Biochemist: How does a nanobody grip a surface that mixes small, greasy side chains with acidic ones and exposed backbone? That is the problem posed by a helix and neighbouring strand of this antibiotic biosynthesis monooxygenase from Actinomycetes.

The target sequence is MTHAGLWTVLEHRVEGDDAQRALIDALAVVHERWLPRFPGYHSTQFLASPDGRRVLSIVRWTSEADLASFEASGDHQAVMADVEAALATVPGLLDANLSRFHPVRQVQALTDPTRP

The starting nanobody is QVQLVESGGGLVQAGGSLRLSCAASGSTGGFTSMGWYRQAPGKQRELVAVIVRGGILIYADSVEGRSTISSDNAKNTVYLQLSSLKPEDTAVYYCNARQYNYDGDRPLQAYWGQGTQVTVSS

The two are predicted to dock like this:
Amino acid sequence: MTHAGLWTVLEHRVEGDDAQRALIDALAVVHERWLPRFPGYHSTQFLASPDGRRVLSIVRWTSEADLASFEASGDHQAVMADVEAALATVPGLLDANLSRFHPVRQVQALTDPTRP
Amino acid sequence: QVQLVESGGGLVQAGGSLRLSCAASGSTGGFTSMGWYRQAPGKQRELVAVIVRGGILIYADSVEGRSTISSDNAKNTVYLQLSSLKPEDTAVYYCNARQYNYDGDRPLQAYWGQGTQVTVSS
Repeated sequence: MTHAGLWTVLEHRVEGDDAQRALIDALAVVHERWLPRFPGYHSTQFLASPDGRRVLSIVRWTSEADLASFEASGDHQAVMADVEAALATVPGLLDANLSRFHPVRQVQALTDPTRP
Repeated sequence: QVQLVESGGGLVQAGGSLRLSCAASGSTGGFTSMGWYRQAPGKQRELVAVIVRGGILIYADSVEGRSTISSDNAKNTVYLQLSSLKPEDTAVYYCNARQYNYDGDRPLQAYWGQGTQVTVSS
């Protein structure tokens, strides 16, 4: 349990569907360009709320130390500048919240979900 | 409190030029980007030009080659030079500034000016 990874959850609020789609597309390009090359990066998931008003960007790192190494890397400022450049193309971006979590437990579907 | 004040708009003939200015005042020391967006009647607000931290310049395709954005960071002021103006450049031009800080729970603060009208006559 003390070896759980670290997930960053960045929630963006946007004005509506067009901004939501534009934001996800813009951020995905930046994540694909940079993040897979960093040790400990696992994945990014972008989630769109059904009401068109929110986007979650969930980045999974294998450890807190790997995230810290990324934040201390010589490329970190360039990555963040690219993120901000992408966000600038979305005038409908309203605000953001950042949270951090350790993944602790996952429950999986069974191969036969109809059985109790 | 942050305030953004645009100036330099007006009426100009097609082919002409304008220089827009946006001065920020108040608690302005943390901006990581400043720039210009525009909105024509009945259209969505769109990017025109923005300076992002590290000196990255972003231009919309519609104004690339006809515009130059620059800043005076000591004055928290951004300038947009538009040349070879076209009737389709007619819009309200809004200054925007953003501050990103990923150390805390609220990584984004954004500020808008009131806008300045640019009208390009044919």

Structural biologist: The structures and outcomes here are computed predictions, plausible but unverified by measurement. Numbering runs sequentially along each chain, without an antibody scheme. Every change is in the nanobody, and each trial is compared with the baseline, the best design so far.

Biochemist: Take Val52 to Leu and Arg53 to Ser in CDR2, with Tyr102 to Asn and Gly104 to Val in CDR3. On the target, Val52 touches Glu84 and Ala85, Arg53 contacts Gln77 and Ala81 and pairs with Glu84, Tyr102 meets Met80, and Gly104 grazes Leu98.

Structural biologist: This comes out far behind in the prediction, with no reliable binding arrangement. Losing the salt bridge may hurt, but the changes cannot be separated.

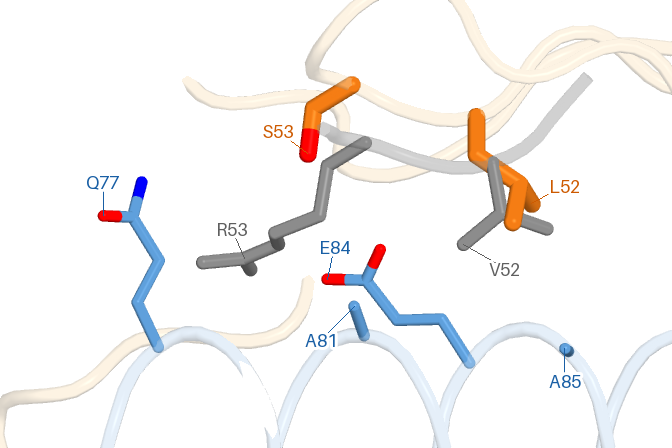
Val52 to Leu and Arg53 to Ser near target Gln77, Ala81, Glu84 and Ala85, with old side chains gray, new ones orange and target residues blue. Only one of the repeated predictions is pictured each time, with dashes for its possible hydrogen bonds; the text goes by what most predictions agree on, which may be fewer bonds.

Biochemist: What about Val52 to Gln with Tyr100 to Pro? In CDR3, Tyr100 rests against the target's Glu84 and Leu87.

Structural biologist: Predicted affinity decreases sharply, and the placement is again uncertain. Proline could distort the loop, or glutamine could suit the small nonpolar patch poorly.

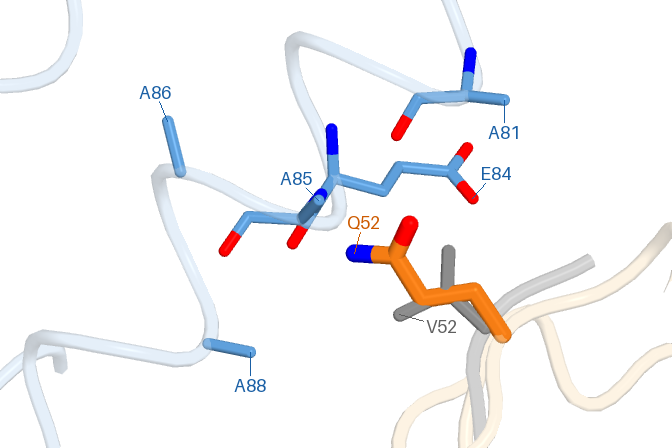
Val52 to Gln, laid onto the earlier design's pose, near target Glu84 and Ala85.

Biochemist: And Thr32 to Ile, in CDR1? The threonine only brushes the target's Glu84.

Structural biologist: It is predicted to weaken binding greatly, leaving no dependable pose. So marginal a contact does not explain that.

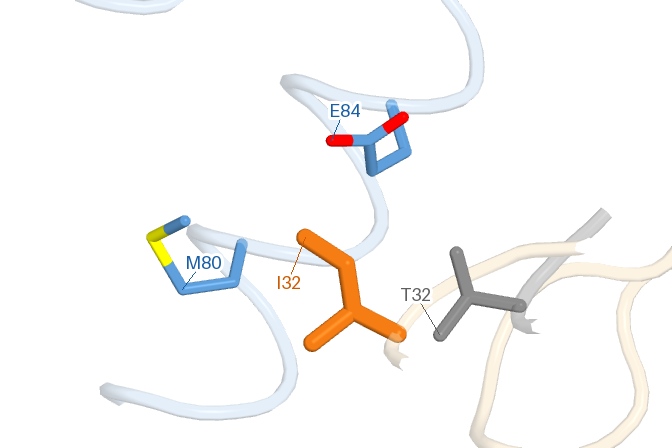
Thr32 to Ile near target Met80 and Glu84.

Biochemist: Suppose Thr32 to Ile comes with Pro107 to Val. That CDR3 proline lies against the target's strand at Ala96, Asn97 and Leu98.

Structural biologist: The pair comes out ahead in the prediction and becomes the baseline. Val107 makes little contact, but Leu108 gains a backbone hydrogen bond to target Ala96, while Ile32 touches target Glu84 and Tyr100 hydrogen-bonds to it. Since Ile32 alone fares badly, valine makes the difference here, perhaps by freeing the loop to align with the strand.

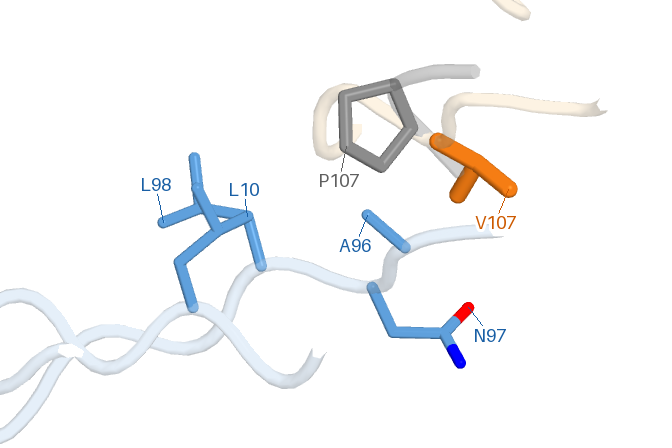
Pro107 to Val beside target Ala96, Asn97 and Leu98.

Biochemist: Next, in CDR3: Arg98 to Glu, Asp105 to Ala, Arg106 to Gly and Leu108 to Lys. Arg98 hydrogen-bonds to the target's backbone at Leu87, Val90 and Leu93. Asp105 grazes target Leu98, Arg106 pairs with its backbone, and Leu108 contacts target Leu93 and Ala96.

Structural biologist: Predicted affinity decreases steeply, and no convincing complex forms. Glutamate cannot donate those hydrogen bonds, and lysine brings charge to a greasy patch, though neither is tested alone.

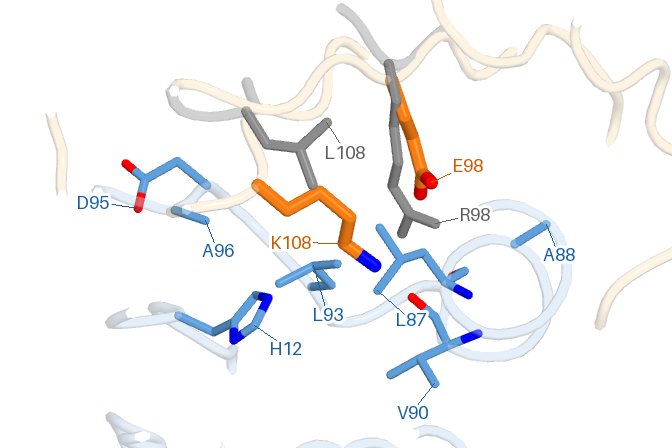
Arg98 to Glu and Leu108 to Lys, laid onto the earlier design's pose, near target Leu87, Val90, Leu93 and Ala96.

Biochemist: How about Arg106 to Lys and Leu108 to Phe, at those same strand contacts?

Structural biologist: They come out behind in the prediction. Lys106 forms a salt bridge with target Asp95 and Phe108 reaches target His12, but Arg98 loses its hydrogen bonds to target Leu87 and Val90. The larger ring may shift the loop.

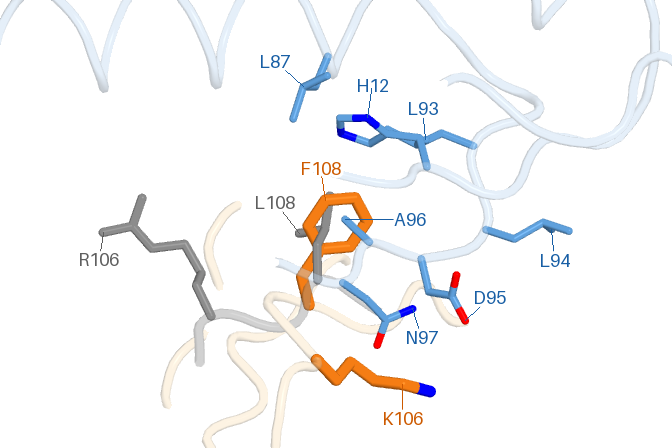
Arg106 to Lys and Leu108 to Phe near target His12, Leu93, Asp95 and Ala96.

Biochemist: What does Arg53 to Gln do alone? The arginine forms a salt bridge with the target's Glu84.

Structural biologist: It is predicted to weaken binding substantially. Gln53 finds no lasting contact, and Tyr100 stops packing against that glutamate. The shorter, neutral side chain probably cannot replace the charge pair.

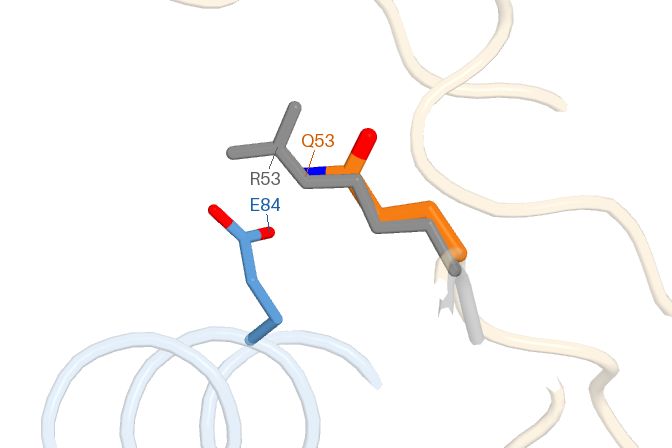
Arg53 to Gln near target Glu84.

Biochemist: Then Ile58 to Met, in CDR2, where isoleucine sits against the target's Ala85?

Structural biologist: Predicted affinity increases, and Met58 joins the baseline. It touches the same alanine, so the contacts offer little explanation; a flexible, unbranched chain may fit the helix better.

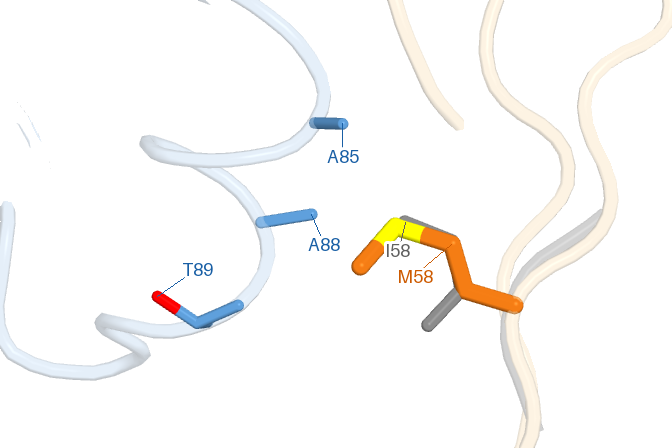
Ile58 to Met near target Ala85, Ala88 and Thr89.

Biochemist: Consider Ile32 to Ser, Met58 to Leu, Arg106 to His and Val107 to Gly. On the target, Ile32 touches Glu84 and Met58 touches Ala85. Arg106 now pairs with Asp95, close to the like-charged Arg13, and Val107 lies along Ala96 to Leu98, with a backbone bond to Ala96.

Structural biologist: The set comes out behind in the prediction. Ser32 gains a hydrogen bond to target Glu84 as Tyr100 loses one, and Leu58 keeps its contact. His106 and Gly107 scarcely reach the strand, which may be the cost.

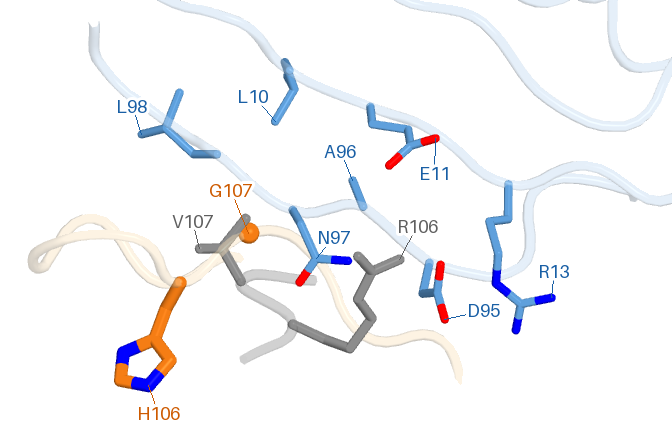
Arg106 to His and Val107 to Gly near target Asp95, Ala96, Asn97 and Leu98.

Biochemist: And Arg98 to Tyr, replacing the donor to the target's backbone at Leu87, Val90 and Leu93?

Structural biologist: Predicted affinity decreases greatly. Tyrosine keeps the bonds to Val90 and Leu93 but loses the one to Leu87, and the nanobody's Trp112 leaves target Pro91. A rigid ring may fit this spot awkwardly.

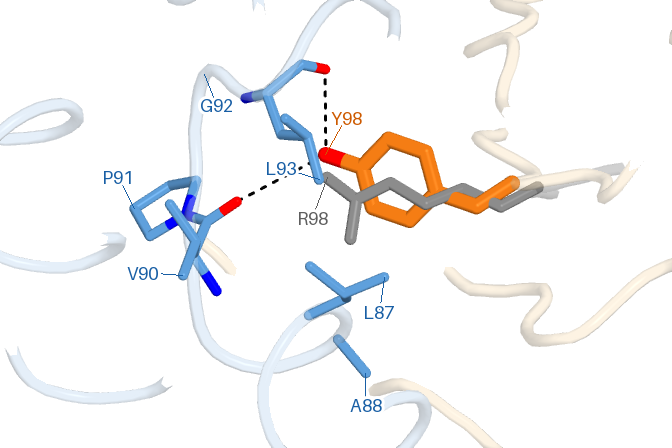
Arg98 to Tyr near target Leu87, Val90, Pro91 and Leu93.

Biochemist: What about reversing a charge with Asp105 to Lys? The aspartate just skims the target's Asn97.

Structural biologist: The prediction is essentially unchanged. Lysine skims it too, so charge seems unimportant here.

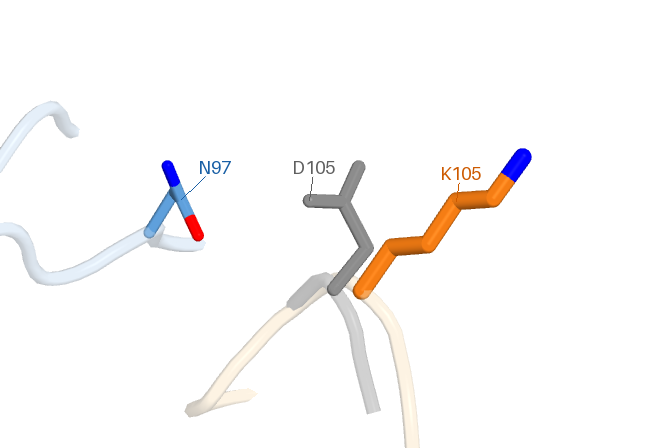
Asp105 to Lys near target Asn97.

Biochemist: And Asp105 to Lys with Gln99 to Lys, a CDR3 position without a stable partner?

Structural biologist: Predicted affinity holds level. Lys99 finds no partner either, so the extra charge probably goes unused.

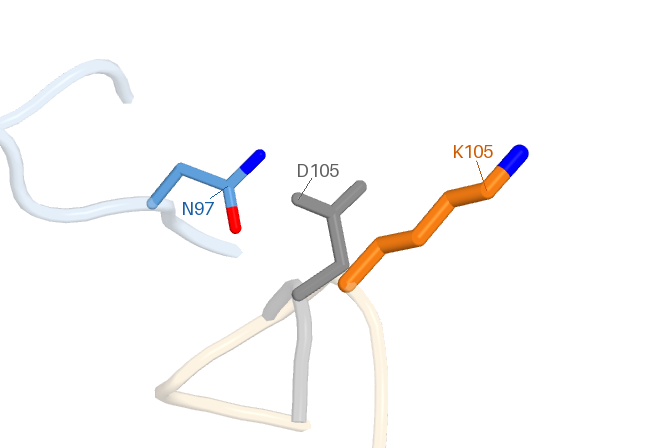
Asp105 to Lys near target Asn97, in the variant that also carries Lys99.

Biochemist: Does Asp105 to Thr alter that glancing contact?

Structural biologist: It comes out about even in the prediction, with the same faint touch. The position looks tolerant, and the baseline keeps aspartate.

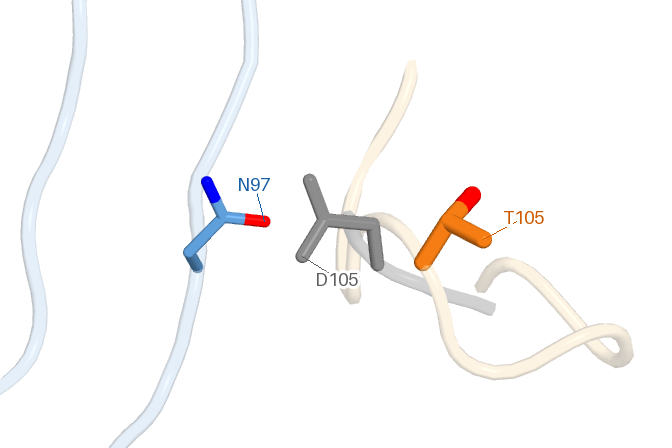
Asp105 to Thr near target Asn97.

Biochemist: Now Ser33 to Gln in CDR1, Val52 to Leu and Ile56 to Arg in CDR2, and Ala110 to Val in CDR3. Ser33 has no regular partner. On the target, Val52 touches Glu84 and Ala85, Ile56 grazes Ala81, and Ala110 bonds to the backbone of Leu94.

Structural biologist: Together they are predicted to strengthen binding, and all enter the baseline. Gln33 meets target Ala88, Leu52 stays on Ala85, Arg56 pairs with Asp82, and Val110 covers Leu93 and Leu94. Fuller nonpolar coverage may help, but no single change can take the credit.

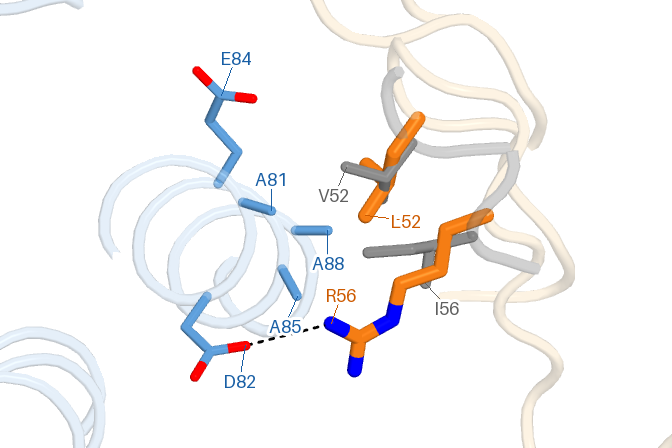
Val52 to Leu and Ile56 to Arg near target Asp82, Glu84 and Ala85.

Biochemist: What happens with Arg56 to Leu and Tyr100 to Ala? The old residues engage the target's Asp82 and Glu84, respectively.

Structural biologist: Predicted affinity decreases. Neither replacement holds on to the target, so either lost polar contact could be responsible.

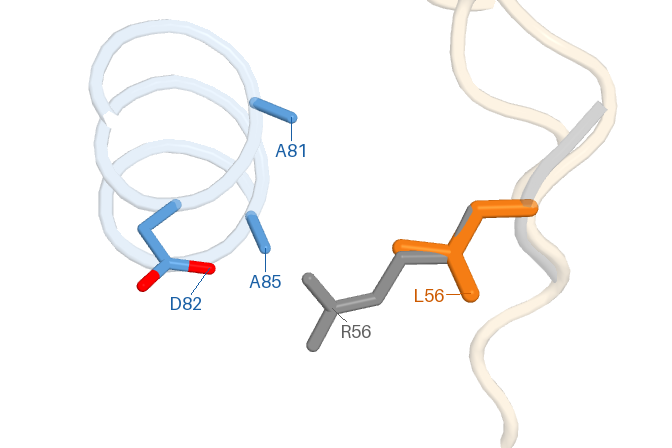
Arg56 to Leu near target Ala81, Asp82 and Ala85.

Biochemist: And Arg98 to Ser? Here the arginine bonds to the target's backbone at Leu87 and Val90 and leans on Leu93.

Structural biologist: The prediction hardly moves, and arginine stays. Serine loses those contacts, but the nanobody's Leu47 and Trp112 settle against target Ala88 and Pro91, perhaps compensating. Arginine appears dispensable in this baseline, so tyrosine's earlier trouble may have been bulk.

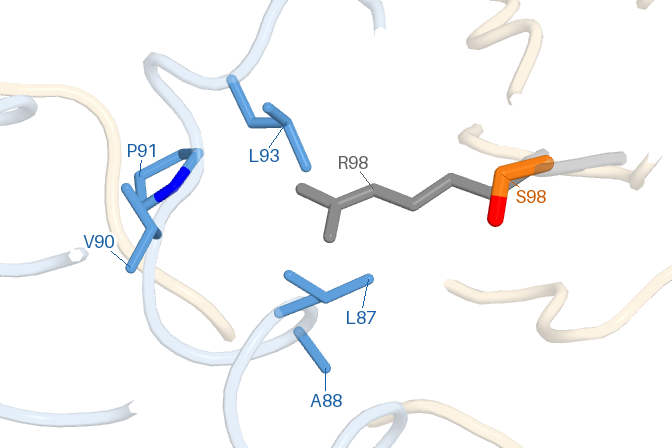
Arg98 to Ser near target Leu87, Val90, Pro91 and Leu93.

Biochemist: Take Leu52 to Pro, Arg56 to His, Val107 to Tyr and Leu108 to Ile. On the target, Leu52 touches Ala85, Arg56 pairs with Asp82, Val107 grazes Ala96 and Asn97, and Leu108 packs against and backbone-bonds to Ala96.

Structural biologist: This comes out behind in the prediction. Ile108 preserves its contacts and Tyr107 rests on target Asn97, but Pro52 and His56 lose the helix. Proline may disturb CDR2, though it is not isolated.

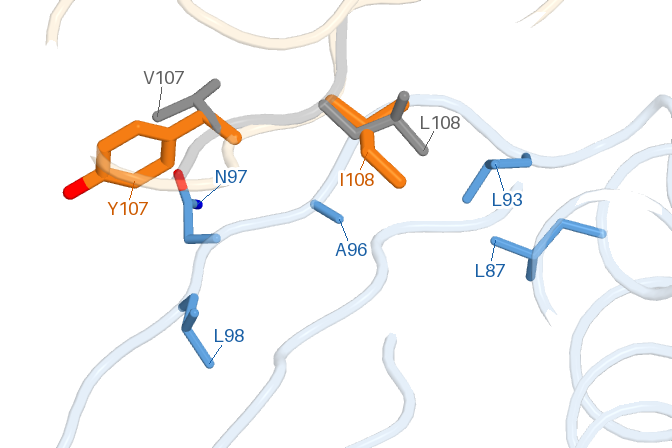
Val107 to Tyr and Leu108 to Ile near target Ala96, Asn97 and Leu98.

Biochemist: How about Ile32 to Leu with Val50 to Tyr? Ile32 touches the target's Glu84, and Val50, in CDR2, brushes its Ala88.

Structural biologist: Predicted affinity is much the same, so neither is kept. Tyr50 covers that alanine as Gln33 leaves it to bond with the glutamate, and Leu32 loses contact. The gains and losses seem to cancel.

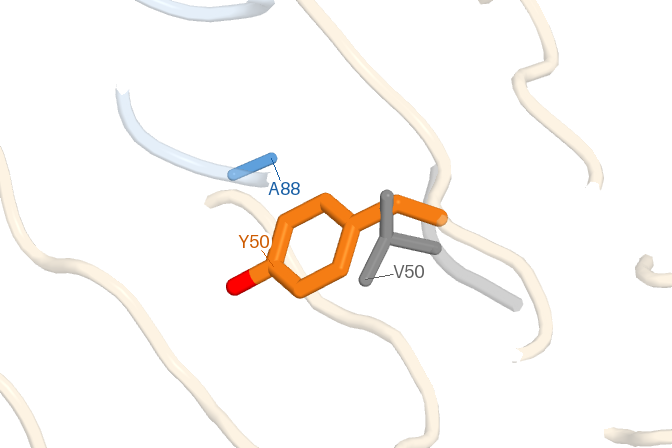
Val50 to Tyr near target Ala88.

Biochemist: And Arg56 to Asn, replacing the partner of the target's Asp82?

Structural biologist: It comes out level in the prediction, although Asn56 makes no lasting contact. That salt bridge seems optional, which points toward Tyr100 as the costlier loss when Arg56 and Tyr100 change together. The baseline stands.

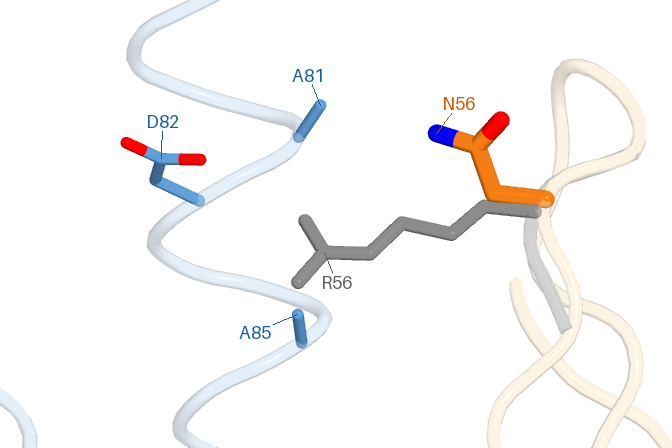
Arg56 to Asn near target Ala81, Asp82 and Ala85.

Biochemist: Which design is best overall?

Structural biologist: The one carrying Ile32, Gln33, Leu52, Arg56, Met58, Val107 and Val110. It comes out far ahead of the start in the prediction, with a confidently modelled interface.

Its sequence is QVQLVESGGGLVQAGGSLRLSCAASGSTGGFIQMGWYRQAPGKQRELVAVILRGGRLMYADSVEGRSTISSDNAKNTVYLQLSSLKPEDTAVYYCNARQYNYDGDRVLQVYWGQGTQVTVSS

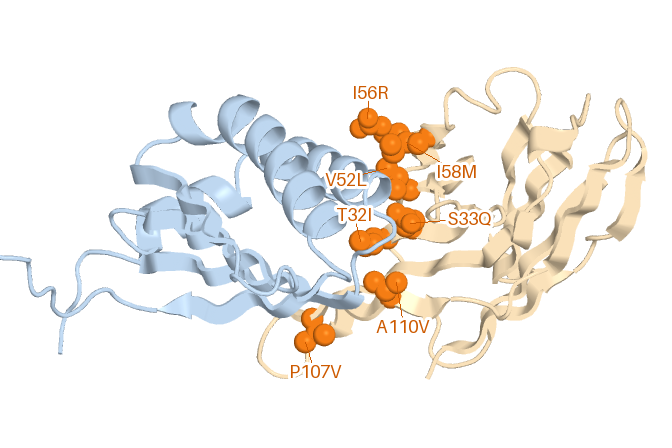
The final complex, with the target pale blue, the nanobody pale orange and side chains that differ from the start as orange spheres.

Biochemist: So what does this target want from a binder?

Structural biologist: The predictions favor a positive Arg53 and a hydrogen-bonding Tyr100 at the target's Glu84, with nonpolar Leu52 and Met58 over its helix alanines. They favor a CDR3 whose backbone pairs with the target's strand, with valine at 107 and aliphatic side chains at 108 and 110. Framework Tyr37 and Arg45 rest on target Pro91 in both the starting and final designs, though they are never varied.

Nanobody positions 56 and 105 tolerate some substitution, and 98 accepts serine. The predictions argue against neutralizing Arg53, putting tyrosine at 98, or introducing Ile32 while Pro107 remains. Less certainly, since these come only in combinations, they disfavor proline at 52 or 100, glycine at 106 or 107, and lysine or phenylalanine at 108.